An exposed tyrosine, set among other aromatic and aliphatic side chains on a sheet of β-strands, marks the site addressed here on a calcium-binding protein from Novosphingobium. The binder is a 70-residue miniprotein. All structures are computer models, and all effects on binding are predicted from them rather than measured.

Target sequence: MAIIDGSSIGDILSGSSADDEILSGQGNDTVHGAGGNDIIQGGANSDNLYGDEGDDRLWGQGSPDKLRGGEGNDTLNGGGGDDRLYGGAGDDYIFGGADNDVLFGDDPNDPTISGADIFVFDKDDGSDKVFDFEQGIDKVQLLEGDGYSIAFSGDNTILTYGGTSVLLYDVLLTDADILVA

Starting binder: AGIITLEEVREIIEKARRTGSYKFTSPTGKEFELRYYPESNLYVLKYKGNKFLLPDDLLQARELQSIIEA

Computed backbone of the complex, before any changes:
């Protein structure tokens, strides 16, 4: 296990094949976990985080970030800012966080096998978009006990939850797709 | 000292799993809530609006200890 710290400017950081902890700091950073089960924090400013192989945890923190889980069962947290999150292969937890996020169960650059993903939302998380929701396999987890509503627009679902709105493309959710607190 | 022990962290995890939610205060006075969502097999640690997603298969007491102490 290595601990890797970036600087206050934009860095390009890479872990090893072991389980690493990477804190990239300030600046627009690009971080690859490589192999192993890694913990990656982007920090301030807009970062590009790649878990790569293994079961990784990615946290963009502030500002608009891009997070790609890669292979394995990953946990993605965009934080604040308008983020883009791609679960990739495996069973992923995808939490956009605050502000307006774009969430994908899969990675369009590696589209082979998506596992059972969990899209996580809290109240006051802004307006989010979800692509590649696999009904019957994926779930939505709401973190608070507040109520929600489901409406449909064409082939899409609009989920409203405590000041959060989620537009899920090409899927018509039912209550069975939603896990409440 | 003022550092949460691994045994205390394991006890917090067990309490949250058993009751669904457990609020606690770190030795340095930070207030947390650990919630457990059994159907998604997910723990969420809440601190001052921050949320740390901790799936059960990644729930190592040492990693939670590190988050609490940071």
């Amino acid at each position: 296990m290595a601990i890797i710290d970036g600087s206050s400017i934009g860095d390009i950081l890479s872990g090893s094949s072991a389980d690493d902890e990477i804190l990239s700091g300030q600046g627009n950073d690009t971080v690859h976990g490589a192999g192993g089960n890694d913990i990656i924090q982007g920090g301030a400013n807009s970062d590009n985080l790649y878990g790569d192989e293994g079961d990784d945890r990615l946290w963009g923190q502030g500002s608009p970030d891009k997070l790609r889980g890669g292979e394995g069962n990953d946990t993605l947290n965009g934080g604040g800012g308008d983020d883009r999150l791609y679960g990739g292969a495996g069973d992923d937890y995808i939490f956009g966080g605050a502000d307006n996020d774009v969430l994908f169960g899969d990675d369009p650059n590696d589209p082979t096998i998506s596992g059972a993903d969990i899209f996580v939302f809290d109240k006051d998380d802004g307006s989010d978009k979800v692509f590649d929701f696999e009904q019957g396999i994926d779930k939505v987890q709401l973190l608070e006990g507040d109520g929600y509503s489901i409406a449909f627009s064409g082939d899409n679902t609009i989920l409203t939850y405590g000041g959060t709105s989620v537009l899920l493309y090409d899927v018509l959710l039912t209550d069975a797709d939603i896990l409440v607190a | 000292a003022g550092i949460i022990t691994l045994e205390e962290v394991r006890e917090i995890i067990e309490k949250a799993r058993r009751t669904g939610s457990y609020k606690f205060t770190s030795p340095t006075g930070k207030e947390f809530e650990l919630r457990y969502y059994p159907e998604s097999n997910l723990y969420v640690l809440k601190y001052k609006g921050n949320k740390f997603l901790l799936p059960d298969d990644l729930l190592q007491a040492r990693e939670l200890q590190s988050i609490i102490e940071a």

At the outset, binder strands 2 to 4 cover target Trp59, Tyr93, Phe95, Val120 and Leu143, with salt bridges to target Arg57, Asp122 and Glu144. Each step mutates the template, meaning the best binder so far.

Step 1 combines Arg35 to Ala, Leu42 to Gln, Val44 to Ser and Leu53 to Trp, and scores below the template. The original residues form a salt bridge to target Glu144 and cover its hydrophobic patch, including Tyr93, Phe95 and Leu143. The variant cannot be placed reliably. Polar groups on that patch and a bulky indole at position 53 are both plausible causes, and the mutations are discarded.

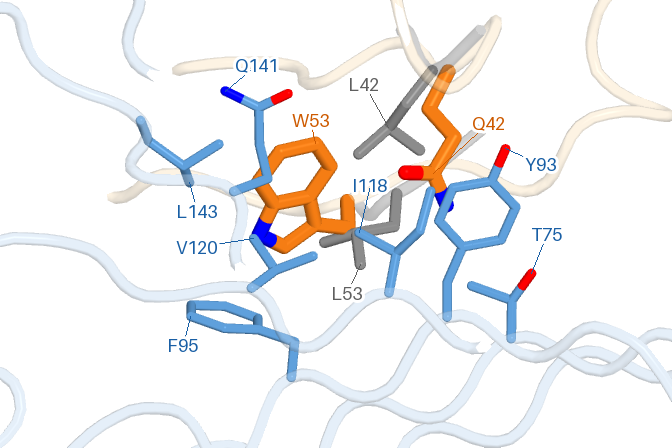
Leu53 to Trp and Leu42 to Gln, laid onto the earlier pose near target Tyr93, Phe95 and Val120, with old side chains gray, new ones orange and target residues blue. Dashes in these pictures mark polar contacts in a single prediction; the discussion ignores those that don't recur across predictions.

In step 2, Tyr37 to Ala, Leu42 to Met and Leu53 to Val are together predicted to be harmless but no help, so the template stays. The binder shifts on the sheet. Ala37 gives up target Gln141 and Ala181, while Met42 reaches beyond target Tyr93 to Val120, Gln141 and Leu143. Val53 loses target Thr75 and Val120 but gains a backbone hydrogen bond to Asn77. Gains and losses may simply cancel.

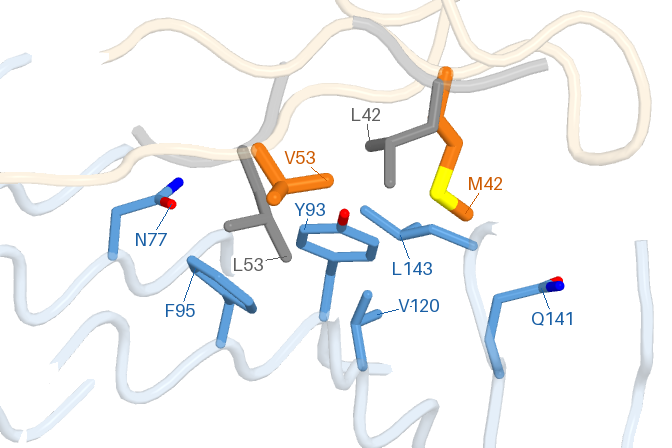
Leu53 to Val and Leu42 to Met near target Asn77, Tyr93 and Phe95, with the old binder laid onto the new pose.

Step 3 introduces Gly2 to Lys, Leu42 to Phe and Ala70 to Gln, which are predicted to boost binding and are kept. Where Leu42 meets only target Tyr93, the broader Phe ring also reaches Val120, Gln141 and Leu143. Gln70 adds hydrogen bonds to target Gln41 and Gln61, whereas Lys2 finds no lasting partner. Binder Leu53 also gains the backbone bond to target Asn77. Any of these new contacts could contribute.

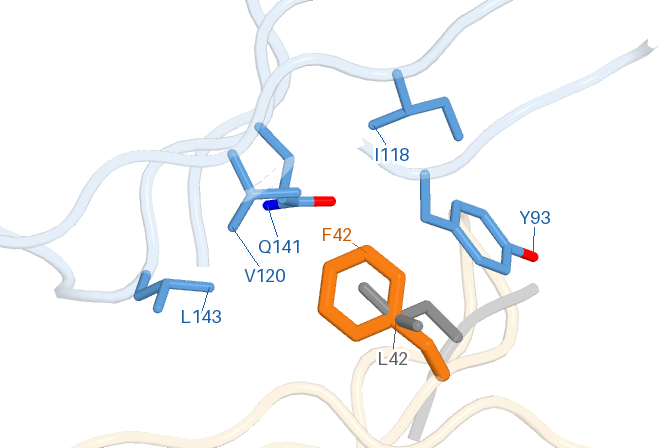
Leu42 to Phe beside target Tyr93, Val120, Gln141 and Leu143.

With Tyr37 to Phe and Asp56 to Asn, step 4 outperforms the template in silico and replaces it. Removing the hydroxyl costs a hydrogen bond to the backbone of target Leu143, but the ring now lies against Gln141 and Ala181 as well. Position 56 has no persistent contact in either form, although shedding a negative charge may suit this acidic target.

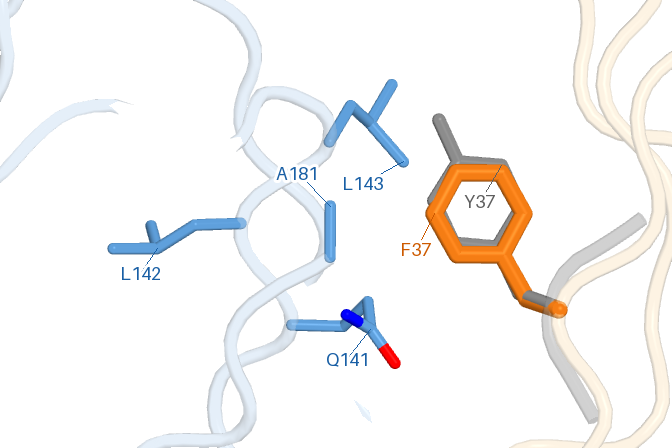
Tyr37 to Phe beside target Gln141, Leu143 and Ala181.

Step 5, Leu53 to Ala with Gln70 to Ala, gives a far poorer predicted binder and is dropped. In the template, Leu53 rests on target Tyr93, Phe95 and Val120, and Gln70 hydrogen-bonds to target Gln41. No dependable pose emerges for the variant. A methyl group probably leaves too much of the hydrophobic patch uncovered, and the missing amide may add to the cost.

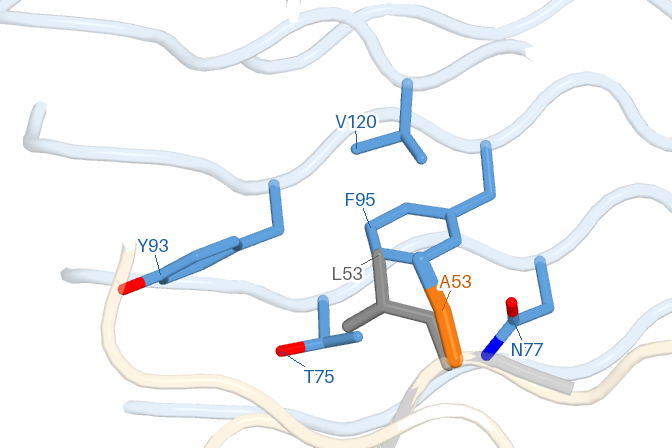
Leu53 to Ala among target Tyr93, Phe95 and Val120.

Step 6 pairs Leu53 to Ile with Ser66 to Leu and scores above the template, so both carry forward. Ile53 sits on target Thr75, Phe95 and Val120 and retains the backbone bond to Asn77; β-branched residues generally suit strands. On helix 2, Leu66 trades the serine's hydrogen bond to target Glu21 for nonpolar contact with Ile39, while binder Arg62 settles against target Glu21. The two contributions cannot be separated here.

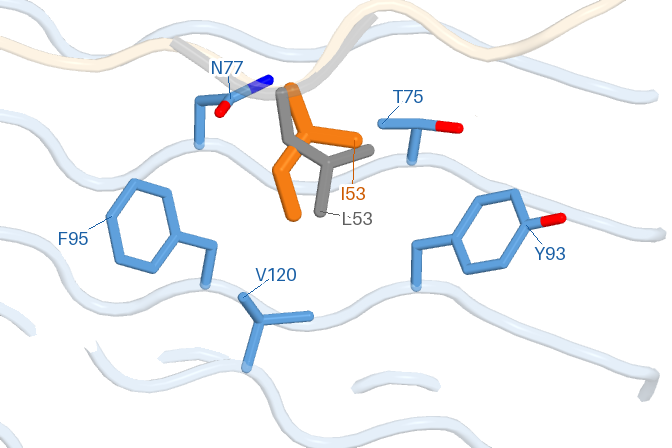
Leu53 to Ile among target Thr75, Asn77, Phe95 and Val120.

In step 7, Val9 to Ala, Arg17 to Lys, Thr19 to Leu and Glu69 to Asn are jointly predicted to be helpful and enter the template. The first three lie in helix 1 and the fourth in helix 2, and none engages the target consistently before or after. Binder Arg35 even loses its salt bridge to target Glu144. The contacts do not explain the gain.

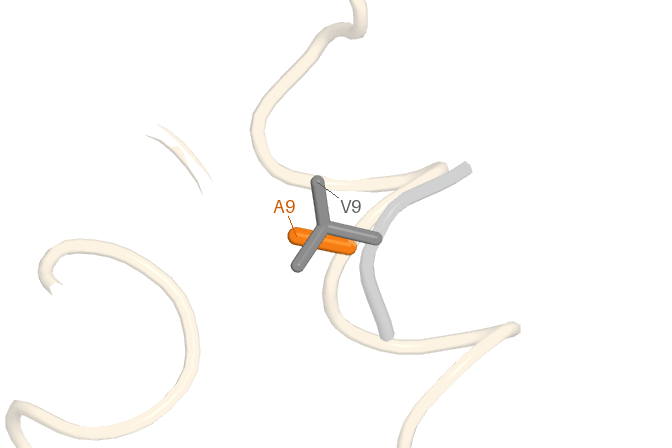
Val9 to Ala, with no target residue near enough to draw.

Step 8 makes Glu39 to Asp and Gln60 to Val, which are predicted to diminish binding sharply and are not kept. The shorter acid still touches target Leu179, and Val60 loses only a glancing contact with target Arg57. Elsewhere, binder Phe52 and Ile53 lose their packing and backbone bond, respectively, to target Asn77, and target Glu144 switches from binder Lys51 to Arg35 and Lys46. A loosened strand 4 may therefore underlie the decline.

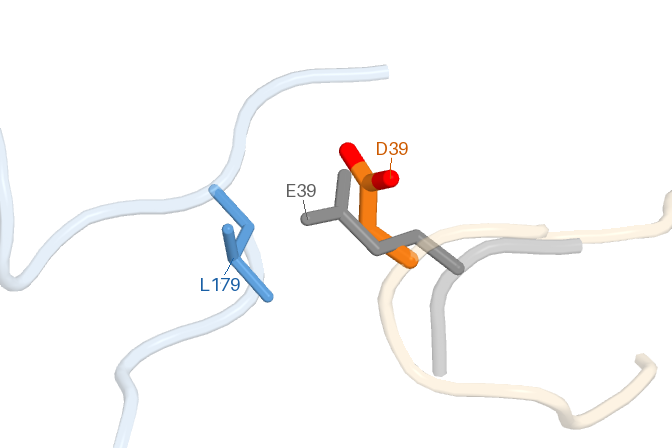
Glu39 to Asp beside target Leu179.

Ile3 to His, Leu58 to Pro and Gln60 to Asn, in step 9, yield a better predicted binder and the next template. Leu58 and Gln60 only graze target Arg57, none of the new residues holds a contact, and binder Glu63 loses its salt bridge to that arginine. The interface offers no explanation, though proline might stiffen the loop before helix 2.

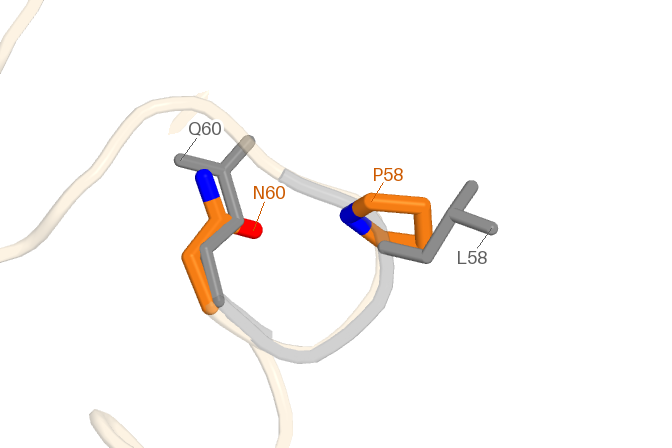
Leu58 to Pro and Gln60 to Asn, with no target residue within drawing range.

Step 10 tests Ser40 to Thr with Lys51 to Glu and scores far below the template, which stands. Ser40 hydrogen-bonds to target Tyr93 and Gln141, while Lys51 lies over target Phe95 and pairs with Asp122 and Glu144. The variant has no trustworthy placement. Repulsion between Glu51 and those target carboxylates is a likely cause, although the added methyl at position 40 could also disturb its loop.

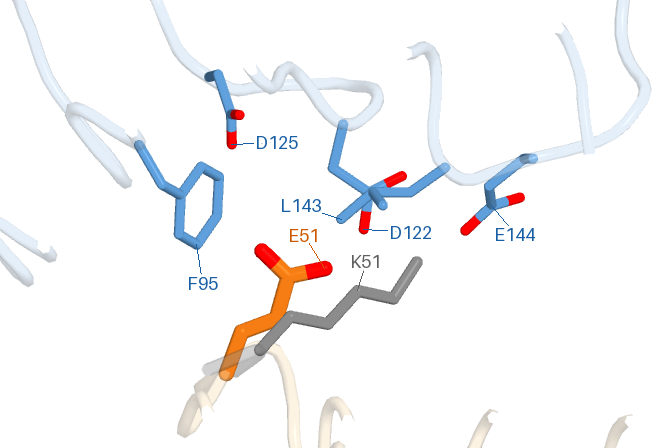
Lys51 to Glu near target Phe95, Asp122 and Glu144.

Step 11, Asp57 to Ile with Leu59 to Val, underperforms in silico and is set aside. Binder Ile57 still touches target Arg57 but cannot replace the aspartate's salt bridge, and the shorter Val59 no longer reaches target Asn37. Binder Glu63 resumes pairing with the arginine, apparently without making up the difference.

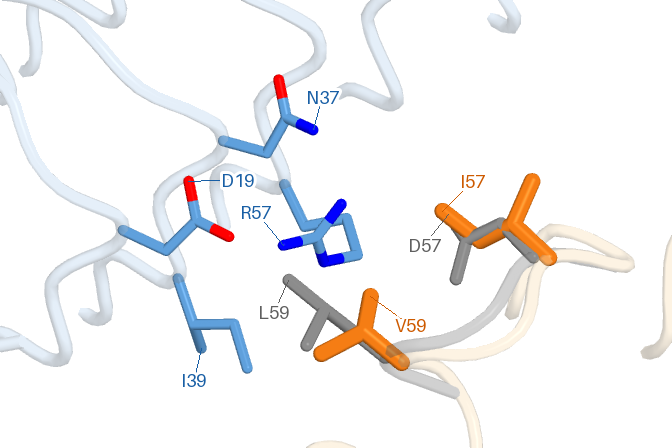
Leu59 to Val and Asp57 to Ile near target Asn37, Ile39 and Arg57.

In step 12, Phe37 to Tyr, Ile53 to Val and Leu66 to Ala are predicted to be harmful, leaving the template unchanged. Tyr37 recovers the hydrogen bond to the backbone of target Leu143 but leaves Gln141 and Ala181. Val53 loses target Tyr93, Ala66 loses target Ile39, and binder Lys51 parts from target Glu144. Thinner nonpolar coverage by both sheet and helix is a reasonable interpretation.

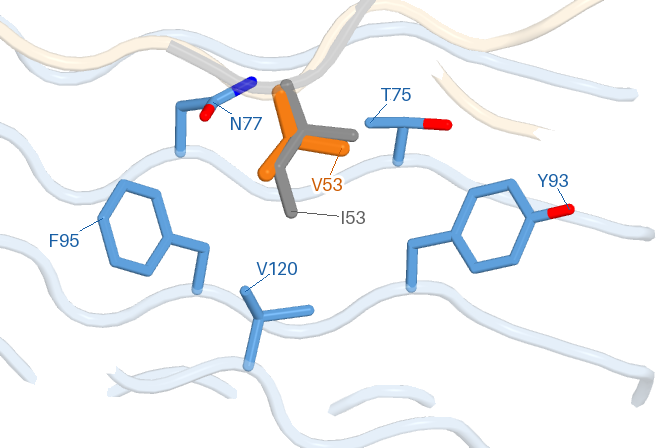
Ile53 to Val among target Thr75, Tyr93, Phe95 and Val120.

Step 13 applies Phe42 to Leu and Ile53 to Leu and scores about level with the template, which is retained. Leu42 touches only target Tyr93, but Leu53 covers everything the isoleucine does and keeps the backbone bond to target Asn77. Binder Lys51 also picks up target Leu143. Since both reversions are tolerated together, the gains in steps 3 and 6 may owe something to the accompanying mutations, such as those at positions 70 and 66.

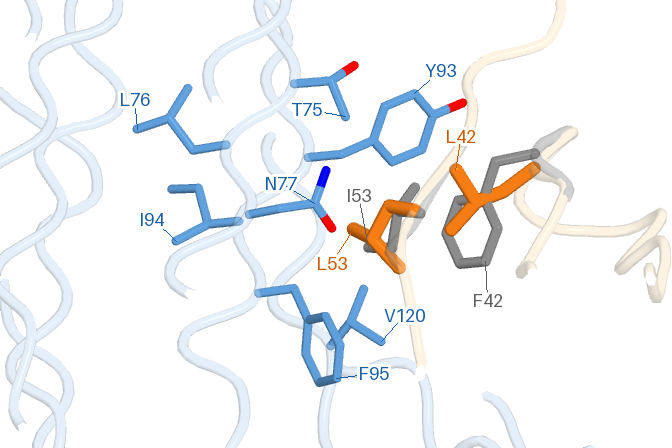
Ile53 to Leu and Phe42 to Leu near target Asn77, Tyr93, Phe95 and Val120.

Phe42 to Ile and Asp57 to Val make step 14 a poorer predicted binder, and neither is adopted. Ile42 contacts only target Tyr93, and neighbouring binder Asn41 loses its backbone bond to that residue. Val57 scarcely reaches target Arg57. Because Leu42 has equally narrow contacts in step 13 without an overall penalty, the lost salt bridge or backbone bond seems the likelier cause.

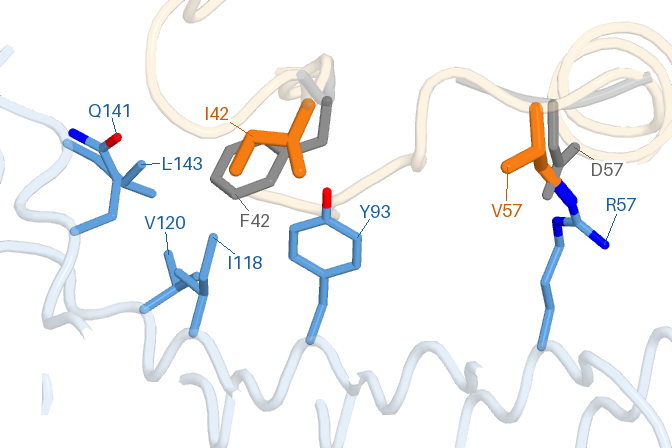
Phe42 to Ile and Asp57 to Val near target Arg57, Tyr93 and Val120.

Step 15 combines Glu39 to Lys, Phe52 to Tyr, Ile53 to Ala and Leu59 to Ile; it underperforms severely in silico and is rejected. In a shifted pose, Lys39 moves from target Leu179 to Ala181, Tyr52 adds target Gln61 and Gly79, and Ile59 exchanges target Asn37 for Ile39. Ala53 keeps its backbone bond but abandons target Thr75, Tyr93 and Val120, a loss that the new contacts seem unable to offset.

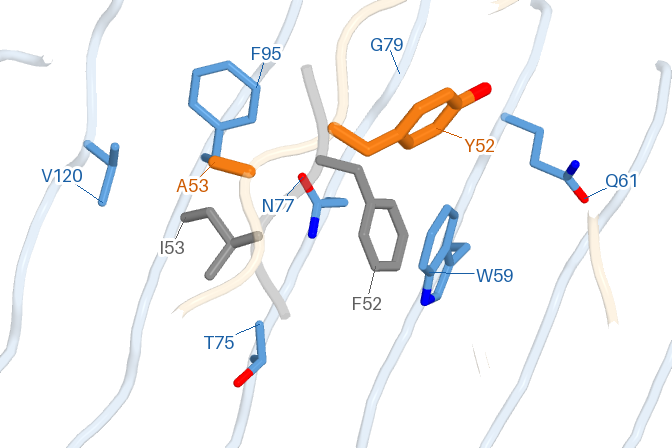
Ile53 to Ala and Phe52 to Tyr near target Trp59, Gln61, Asn77 and Phe95.

In step 16, Phe37 to Tyr, Ile53 to Ala and Asn69 to Glu are predicted to diminish binding greatly, and the template holds. Tyr37 preserves the ring's contacts and adds a hydrogen bond, while position 69 stays off the interface. Ala53 again rests only on target Phe95; binder Phe42 also loses target Leu143, and binder Lys51 loses target Glu144. Although Ala53 is never tested alone, every variant carrying it falls steeply, suggesting that this position needs bulk.

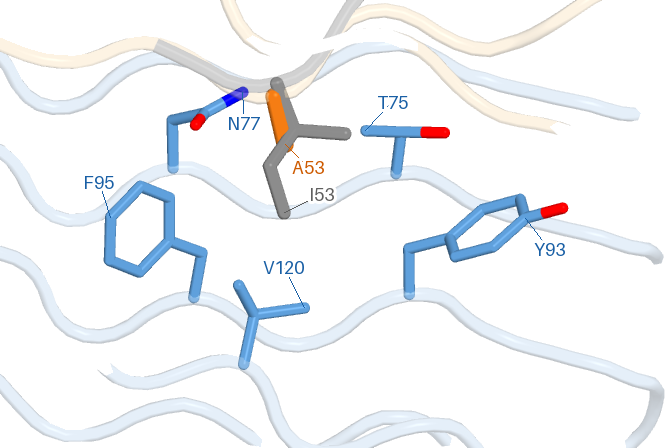
Ile53 to Ala among target Thr75, Tyr93, Phe95 and Val120.

The best design overall is the one from step 9, which accumulates the mutations of steps 3, 4, 6, 7 and 9. It scores far above the starting binder, and its interface is modelled with confidence.

Final binder: AKHITLEEAREIIEKAKRLGSYKFTSPTGKEFELRYFPESNFYVLKYKGNKFILPNDPLNARELQLIINQ

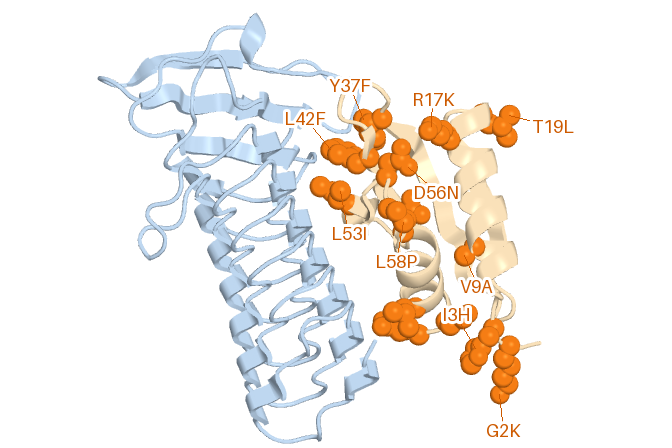
The final complex, with the target pale blue, the binder pale orange and side chains that differ from the start as orange spheres.

The predictions favor a hydrophobic sheet face centred on Ile or Leu at binder position 53, covering target Thr75, Tyr93, Phe95 and Val120. Beside it, Phe37 lies on target Leu143 and Ala181, position 42 accepts Phe or, alongside Leu53, Leu, and Phe52 meets target Trp59. Backbone hydrogen bonds from binder residues 40 and 41 to target Tyr93, and from residue 53 to target Asn77, appear worth preserving.

Around this core, the models favor complementary charges: binder Lys51 for target Asp122 and Glu144, and binder Asp57 for target Arg57. The interface extends through binder Leu59, Leu66 and Gln70 to target Asn37, Ile39 and Gln41, respectively. Because the mutations come in groups, individual liabilities remain inferences, but the predictions argue against Ala at 53, an acid at 51, nonpolar replacements at 57, Asp39 combined with Val60, and polar residues at 42 and 44 combined with Trp53 and Ala35.